# Antibody Fv design against a halobacterial output domain protein

Target, the halobacterial output domain-containing protein of Salinadaptatus halalkaliphilus (possibly a single domain of it): MSDPTESQSHTTTRPISERVIRAVASHEGRDPLDLEPPLYDAINPESLDALFKQDTVDGRLTFEWQGYRIDVTADGSVDLTKR

Starting Fv: VH: QVKLVQSGAEVKKPGASVKVSCKASGYTLTYSYTAWVRQAPGQGLEWIGEIYAGAGLTNYAQKFQGRATMTADTSTSTVYMELSSLRSEDTAVYYCARAEIYGTAFDVWGQGTTVTVSS VL: DIQMTQSPSSLSASVGDRVTITCQASQDISNYLNWYQQKPGKAPKLLIYYASRLQSGVPSRFSGSGSGTDYTFTISSLQPEDIATYYCQQSYDYPYTFGGGTKVEIK

Here is the predicted structure of the unmutated complex.
Amino acid sequence: MSDPTESQSHTTTRPISERVIRAVASHEGRDPLDLEPPLYDAINPESLDALFKQDTVDGRLTFEWQGYRIDVTADGSVDLTKR
Amino acid sequence: QVKLVQSGAEVKKPGASVKVSCKASGYTLTYSYTAWVRQAPGQGLEWIGEIYAGAGLTNYAQKFQGRATMTADTSTSTVYMELSSLRSEDTAVYYCARAEIYGTAFDVWGQGTTVTVSS
Amino acid sequence: DIQMTQSPSSLSASVGDRVTITCQASQDISNYLNWYQQKPGKAPKLLIYYASRLQSGVPSRFSGSGSGTDYTFTISSLQPEDIATYYCQQSYDYPYTFGGGTKVEIK
Repeated sequence: MSDPTESQSHTTTRPISERVIRAVASHEGRDPLDLEPPLYDAINPESLDALFKQDTVDGRLTFEWQGYRIDVTADGSVDLTKR
Repeated sequence: QVKLVQSGAEVKKPGASVKVSCKASGYTLTYSYTAWVRQAPGQGLEWIGEIYAGAGLTNYAQKFQGRATMTADTSTSTVYMELSSLRSEDTAVYYCARAEIYGTAFDVWGQGTTVTVSS
Repeated sequence: DIQMTQSPSSLSASVGDRVTITCQASQDISNYLNWYQQKPGKAPKLLIYYASRLQSGVPSRFSGSGSGTDYTFTISSLQPEDIATYYCQQSYDYPYTFGGGTKVEIK
């Protein structure tokens, strides 16, 4: 992980919720623990992490948090679009 | 209140395996990483890898890939690290340490487990 | 792997002195840089996380600063109980790596 572009680096070994938080924190230049409102105000982190656990499941989830549209795909990719 | 307690010291011969346990109390394993860090006598700290028990996700330093195996038993709040094909240079104190899933650092450490590998 | 170069490897200072330890990463680690204190025979203890955030219960004489590849740990007024080895550690990318340590002693 270390993509210098707006897109967050892909890693299959991190939970999706952590990837989302790190992606937003990186884009904002902030400590991940300082993001307000917290992620669970927008989506249940446990459900998010569980959603794509199975390697054979295709899917895409879109939600909004911190002024971003956040797109998550089954391969664990996280894309941010500033709104 | 939050605490990590590790299993006792081990003496092993080259070629054997060792399995160290790390029991967590005061928190639920599912929202944290448990990392393993070792320290050879008189040396610095070396990260071995970590497990996120909530999803069974593991990450190992390349040096330990294929030799280290981390598992978690959430019903007993215990994480295990097994190191196989032991050599004398594996002699070290082995620490488990917690990071909250959204945190950036190891904020709770076990007391350490001494593993001695000698012929 | 991200290499962490910590300086100096050891230092001696008097009680009340300002102590500065530096840590340089081989690439930008975006403030994912932590500092630990380790006393002989004990586990490491987290002092500073995310480059500059003070861990709860840690005295305010400890501080961290820096960004990008260059980070600094400071003890503003060295106390006798600060005799220890200090380590930086990056948590930006796997494998996580530590600096080589700085042994701090009292003159």

The site ran from a target loop (Thr13 to Pro15) along a helix bearing Ser17, Glu18, Ile21 and Arg22, and included Arg30 to Asp34 and Glu46. The heavy chain mainly covered the loop, the start of the helix and Glu46, while the light chain met Arg14, Arg22 and the stretch around Pro32.

All structures and outcomes here were predicted by models, and none was checked by experiment. Numbering is sequential along each chain. Each variant was compared with the template, the best design up to that point.

## Heavy Y52F/N59I

Heavy Y52F/N59I ranked lower than the starting design. In CDR-H2, Tyr52 had rested against target Pro15 and Asn59 had hydrogen-bonded to target Thr13. The variant could not be placed reliably. Both mutations removed polar groups, which may have mattered beside this largely polar loop, but their effects were not separated.

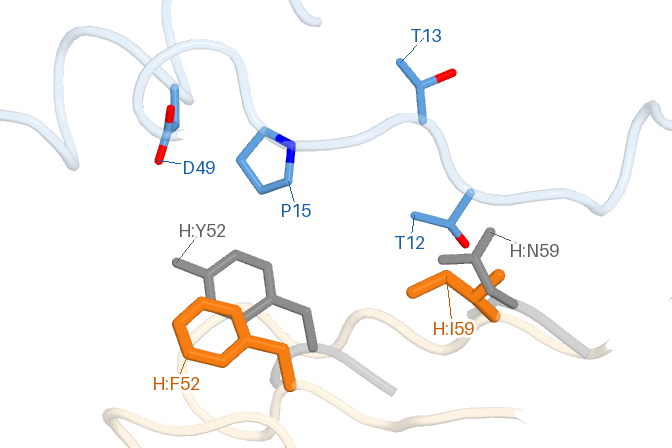
Heavy Y52F/N59I near target Thr13 and Pro15, with old side chains gray, new ones orange and target residues blue. In every panel, a dashed line is a polar contact in that particular model; the text goes by what most predictions agree on, which may be fewer bonds.

## Heavy Y31W and light Y94I

The calculation strongly disfavored heavy Y31W with light Y94I. Heavy Tyr31 in CDR-H1 had hydrogen-bonded to target Glu46, and light Tyr94 in CDR-L3 had lain against target Arg14. No dependable pose emerged. Tryptophan lacks the hydroxyl and isoleucine the flat aromatic face, so either contact could have suffered.

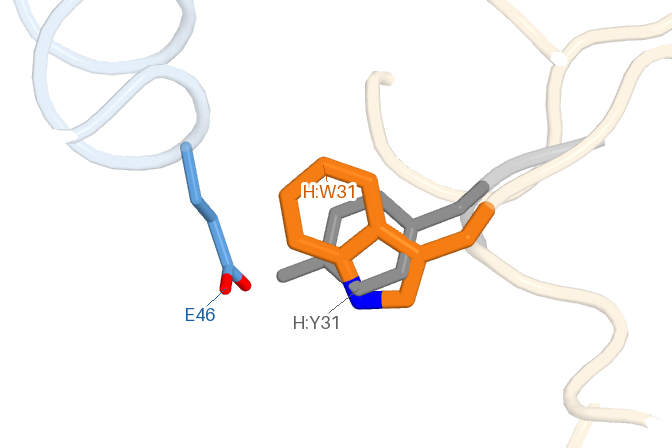
Heavy Y31W beside target Glu46.

## Light S91D

Light S91D was predicted to destabilize the complex. Ser91 in CDR-L3 had hydrogen-bonded to target Arg22 through its backbone, and the variant's placement was uncertain. An acid near arginine looks attractive, and aspartate keeps the same backbone, so the contacts did not explain the result.

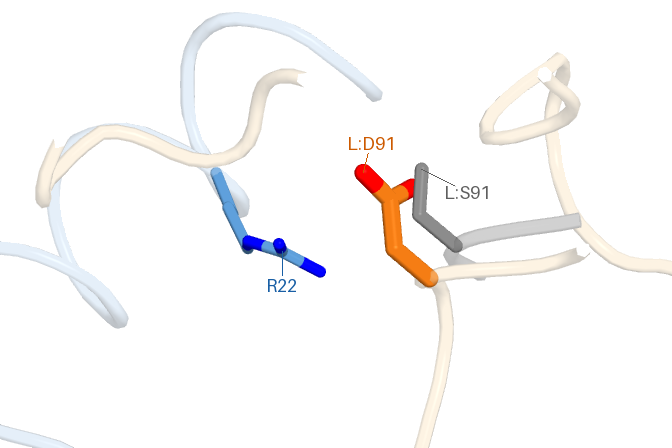
Light S91D beside target Arg22.

## Light Y32H/Y50N

Light Y32H/Y50N ranked far lower. Tyr32 in CDR-L1 had covered target Arg22 and Pro32, while Tyr50 in CDR-L2 had spanned Arg30 to Pro32 and hydrogen-bonded to the Arg30 backbone. The variant had no trustworthy pose. Aromatic rings stack well against proline, and smaller, more polar side chains probably gave up that surface.

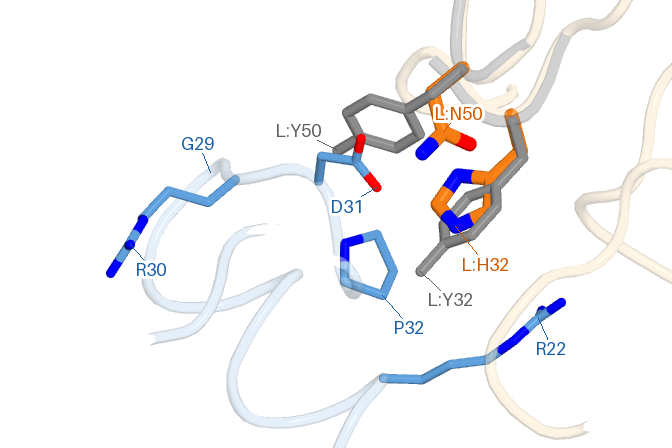
Light Y32H/Y50N laid onto the template's pose, near target Arg22 and Arg30 to Pro32.

## Light Y49K

Light Y49K left the ranking essentially unchanged and was not kept. This framework tyrosine had only grazed target Asp31 and Leu33. Lysine settled against Leu33, but heavy Asn59 lost its packing with target Thr13, perhaps offsetting any gain.

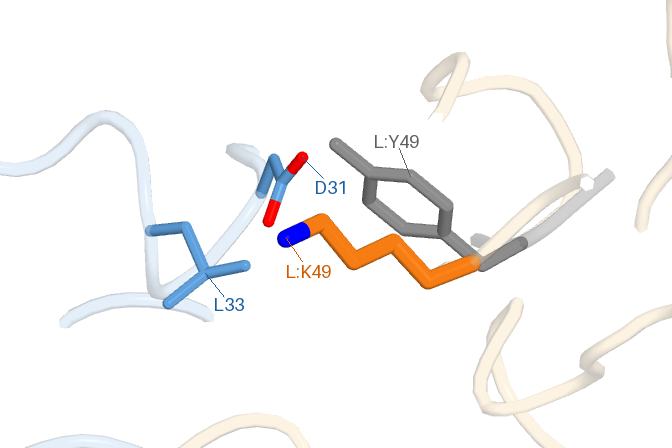
Light Y49K near target Asp31 and Leu33.

## Heavy Y52K and light Y32L

Heavy Y52K with light Y32L was disfavored by the calculation. Heavy Tyr52 had met target Pro15, and light Tyr32 had met Arg22 and Pro32. The new arrangement was unresolved. Each mutation removed a ring from beside a proline, a plausible cost that could not be assigned to either alone.

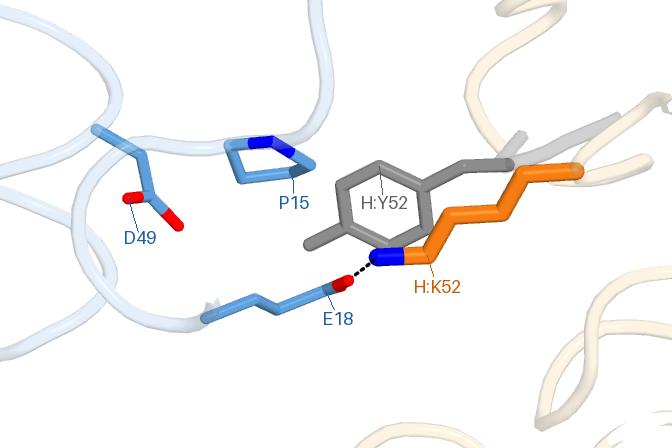
Heavy Y52K near target Pro15, Glu18 and Asp49.

## Heavy Y33S and light S91D

Heavy Y33S with light S91D was predicted to destabilize the complex greatly. Heavy Tyr33 in CDR-H1 had contacted and hydrogen-bonded to target Glu18, and light Ser91 had bonded to Arg22. No convincing pose was found. The drop exceeded that of S91D alone, suggesting that serine was too short to replace the tyrosine.

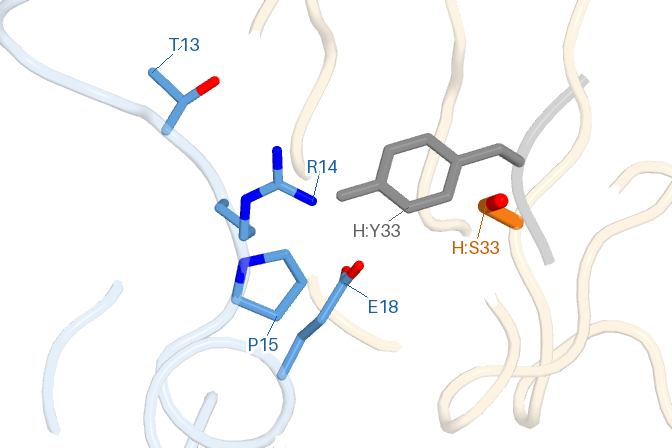
Heavy Y33S near target Arg14, Pro15 and Glu18.

## Heavy N59Q/G103F

Heavy N59Q/G103F ranked much lower. Asn59 had hydrogen-bonded to target Thr13, and Gly103 in CDR-H3 had just brushed target Leu33. The variant's position remained uncertain. The longer amide may have missed its partner, or the rigid ring may have fitted poorly.

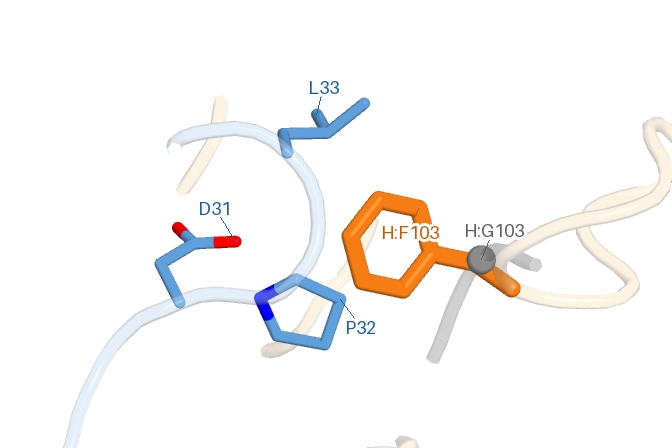
Heavy G103F near target Asp31, Pro32 and Leu33.

## Heavy T104G and light Y92R

The calculation heavily disfavored heavy T104G with light Y92R. Heavy Thr104 in CDR-H3 had touched target Pro32, and the backbone of light Tyr92 in CDR-L3 had bonded to Arg22. The model offered no firm pose. A new positive charge beside Arg22 was one possible cause, but it was not tested alone.

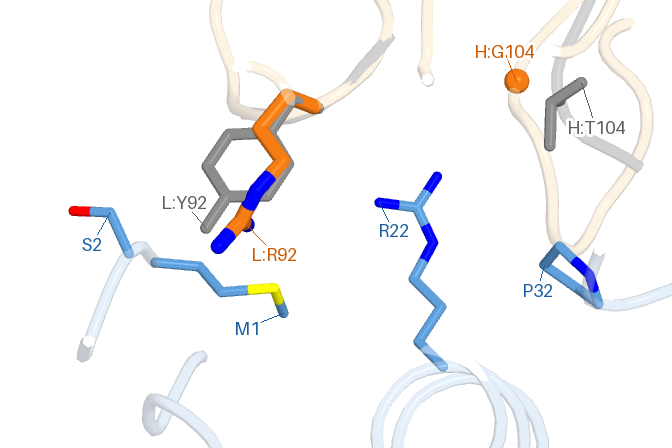
Heavy T104G and light Y92R laid onto the template's pose, near target Arg22 and Pro32.

## Heavy Y102L and light Y96Q

Heavy Y102L with light Y96Q ranked about level, so the starting design remained the template. Heavy Tyr102 in CDR-H3 had hydrogen-bonded to target Ser17 and contacted Glu18 and Ile21. In a shifted pose, leucine met Ile21 and Leu33. Light Tyr96 in CDR-L3 had hydrogen-bonded to target Arg14, whereas glutamine found no lasting partner. New hydrophobic contact may have balanced the lost bonds.

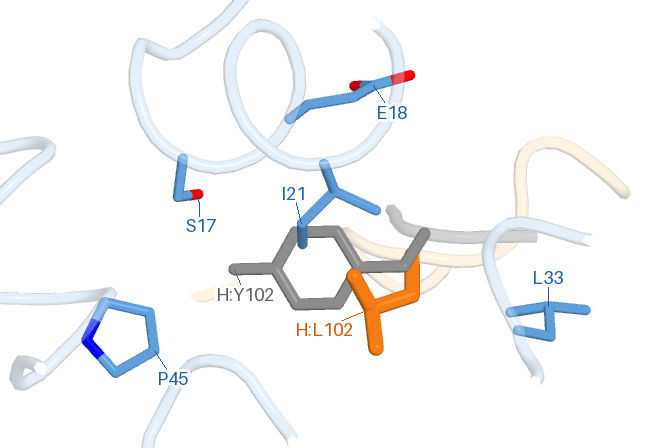
Heavy Y102L near target Ser17, Glu18, Ile21 and Leu33.

## Heavy G54T/G103L/T104G and light S91Y

Heavy G54T/G103L/T104G with light S91Y ranked higher and became the template. In CDR-H2, Thr54 lightly touched target Glu46, Asp49 and Lys53, where glycine had made no consistent contact. Heavy Leu103 still only skimmed Leu33, Gly104 gave up the Pro32 contact, and Asn59 lost its packing with Thr13. Light Tyr91 kept the backbone bond to Arg22. These small changes did not explain the gain, and no single mutation could be credited.

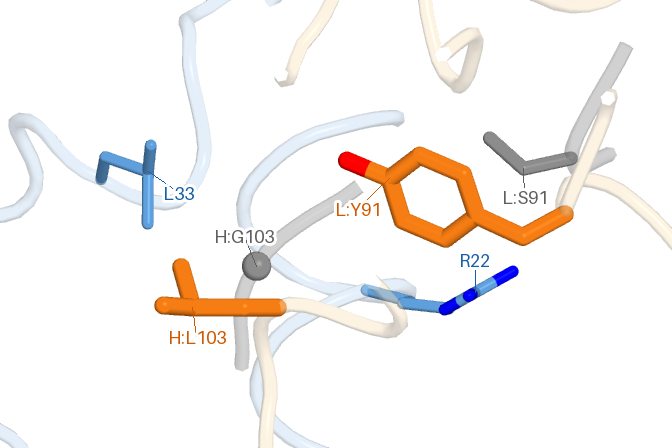
Light S91Y and heavy G103L near target Arg22 and Leu33.

## Light Y91D

Light Y91D was disfavored, and Tyr91 stayed. Aspartate preserved the backbone bond to target Arg22 but formed no salt bridge. Light Tyr92 lost its own bond to Arg22, and heavy Tyr102 lost its bond to Ser17, suggesting that the mutation disturbed the surrounding fit.

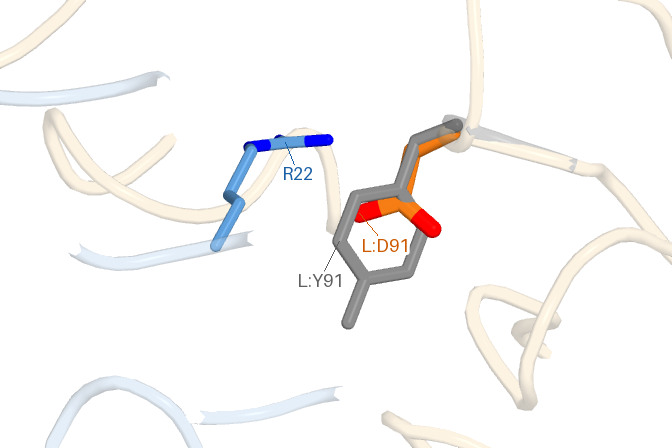
Light Y91D beside target Arg22, with the template laid onto the variant's pose.

## Heavy Y102E and light Y96D

Heavy Y102E with light Y96D was predicted to stabilize the complex, and both were carried forward. Light Asp96 replaced a hydrogen bond to target Arg14 with a salt bridge. Heavy Glu102 retained the Ile21 contact but released Ser17 and Glu18. Heavy Tyr31 gained bonds to Ser17 and Glu46, and Thr30 reached Glu46, while Leu57 left the Thr13 to Pro15 loop. Charge pairing with Arg14 was a plausible contributor, though it was not isolated.

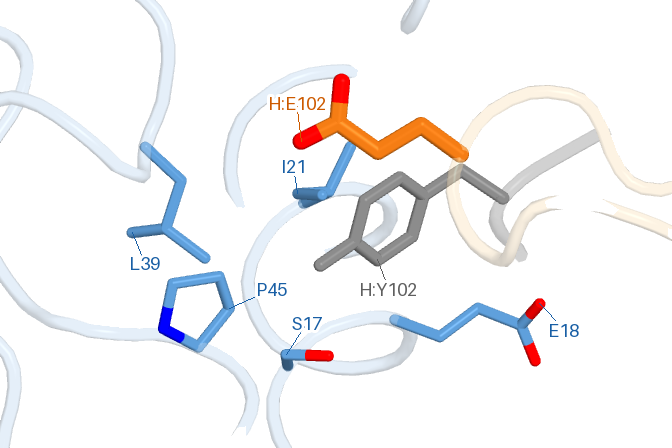
Heavy Y102E near target Ser17, Glu18 and Ile21.

## Heavy L29K and light Y91D

The calculation favored heavy L29K with light Y91D, making this the new template. Neither leucine nor lysine at heavy 29, in CDR-H1, contacted the target consistently, and light Asp91 kept the backbone bond to Arg22. Heavy Tyr31 traded its new bonds to Ser17 and Glu46 for one to target Asp49, Thr30 left Glu46, and heavy Glu50 formed a salt bridge with Arg14. Aspartate at light 91 had been disfavored in earlier settings, so its effect probably depended on context, or L29K outweighed its cost.

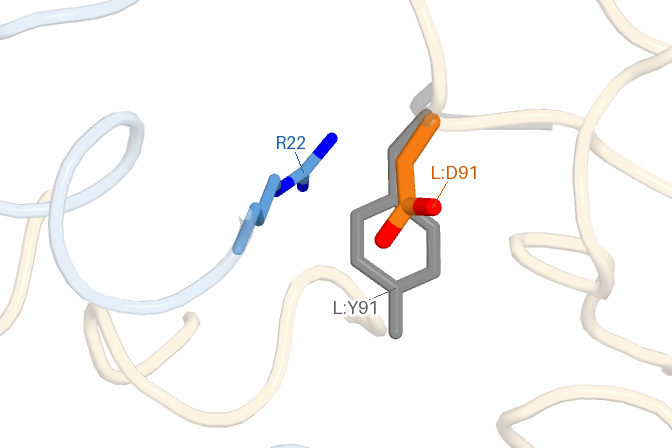
Light Y91D beside target Arg22.

## Light Y49K

Light Y49K ranked higher and was kept. Tyrosine and lysine both lay against target Leu33, but light Arg53 now joined that contact and light Asp91 formed a salt bridge with Arg22. Since the same mutation had been neutral in the starting design, the gain probably came from adjustments specific to this template.

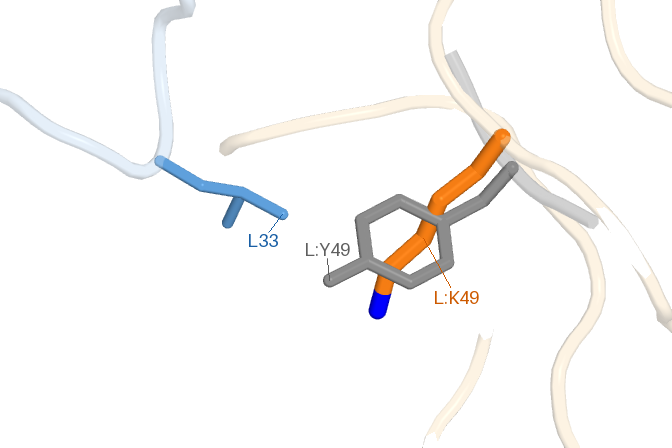
Light Y49K beside target Leu33.

## The resulting design

This last variant was the best overall, ranking far above the start with a confidently modelled interface. It carried heavy L29K/G54T/Y102E/G103L/T104G and light Y49K/S91D/Y96D.

Its sequence: VH: QVKLVQSGAEVKKPGASVKVSCKASGYTKTYSYTAWVRQAPGQGLEWIGEIYATAGLTNYAQKFQGRATMTADTSTSTVYMELSSLRSEDTAVYYCARAEIELGAFDVWGQGTTVTVSS VL: DIQMTQSPSSLSASVGDRVTITCQASQDISNYLNWYQQKPGKAPKLLIKYASRLQSGVPSRFSGSGSGTDYTFTISSLQPEDIATYYCQQDYDYPDTFGGGTKVEIK

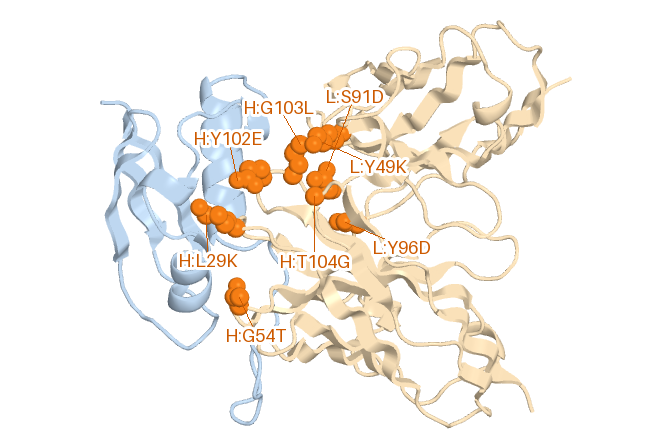
The whole final complex, with the target pale blue, the binder pale orange and side chains that differ from the start as orange spheres.

## What the target wants

The predictions favored complementary charges: heavy Glu50 and light Asp96 at target Arg14, light Asp91 at Arg22, and light Arg53 at Asp31 and Asp34. The backbones of light 91 and 92 also held Arg22.

They favored tyrosines around the target's prolines, with heavy Tyr52 at Pro15, heavy Tyr31 at Pro45, and light Tyr32 and Tyr50 at Pro32. The heavy pair also hydrogen-bonded to Glu18 and Asp49, respectively, while light Tyr94 covered Thr12 to Arg14. Aliphatic surface suited Ile21 and Leu33, supplied by heavy Ile101, heavy Leu103 and the stem of light Lys49. Polar heavy Thr58 and Asn59 hydrogen-bonded along target Ser9 to Thr11.

The calculations argued against replacing those tyrosines, heavy Tyr33 or Asn59, and against arginine at light 92, although all of that evidence came from combined mutations. They favored Asp91 and Lys49 in the light chain only alongside other changes, so neither should be assumed to transfer to another template.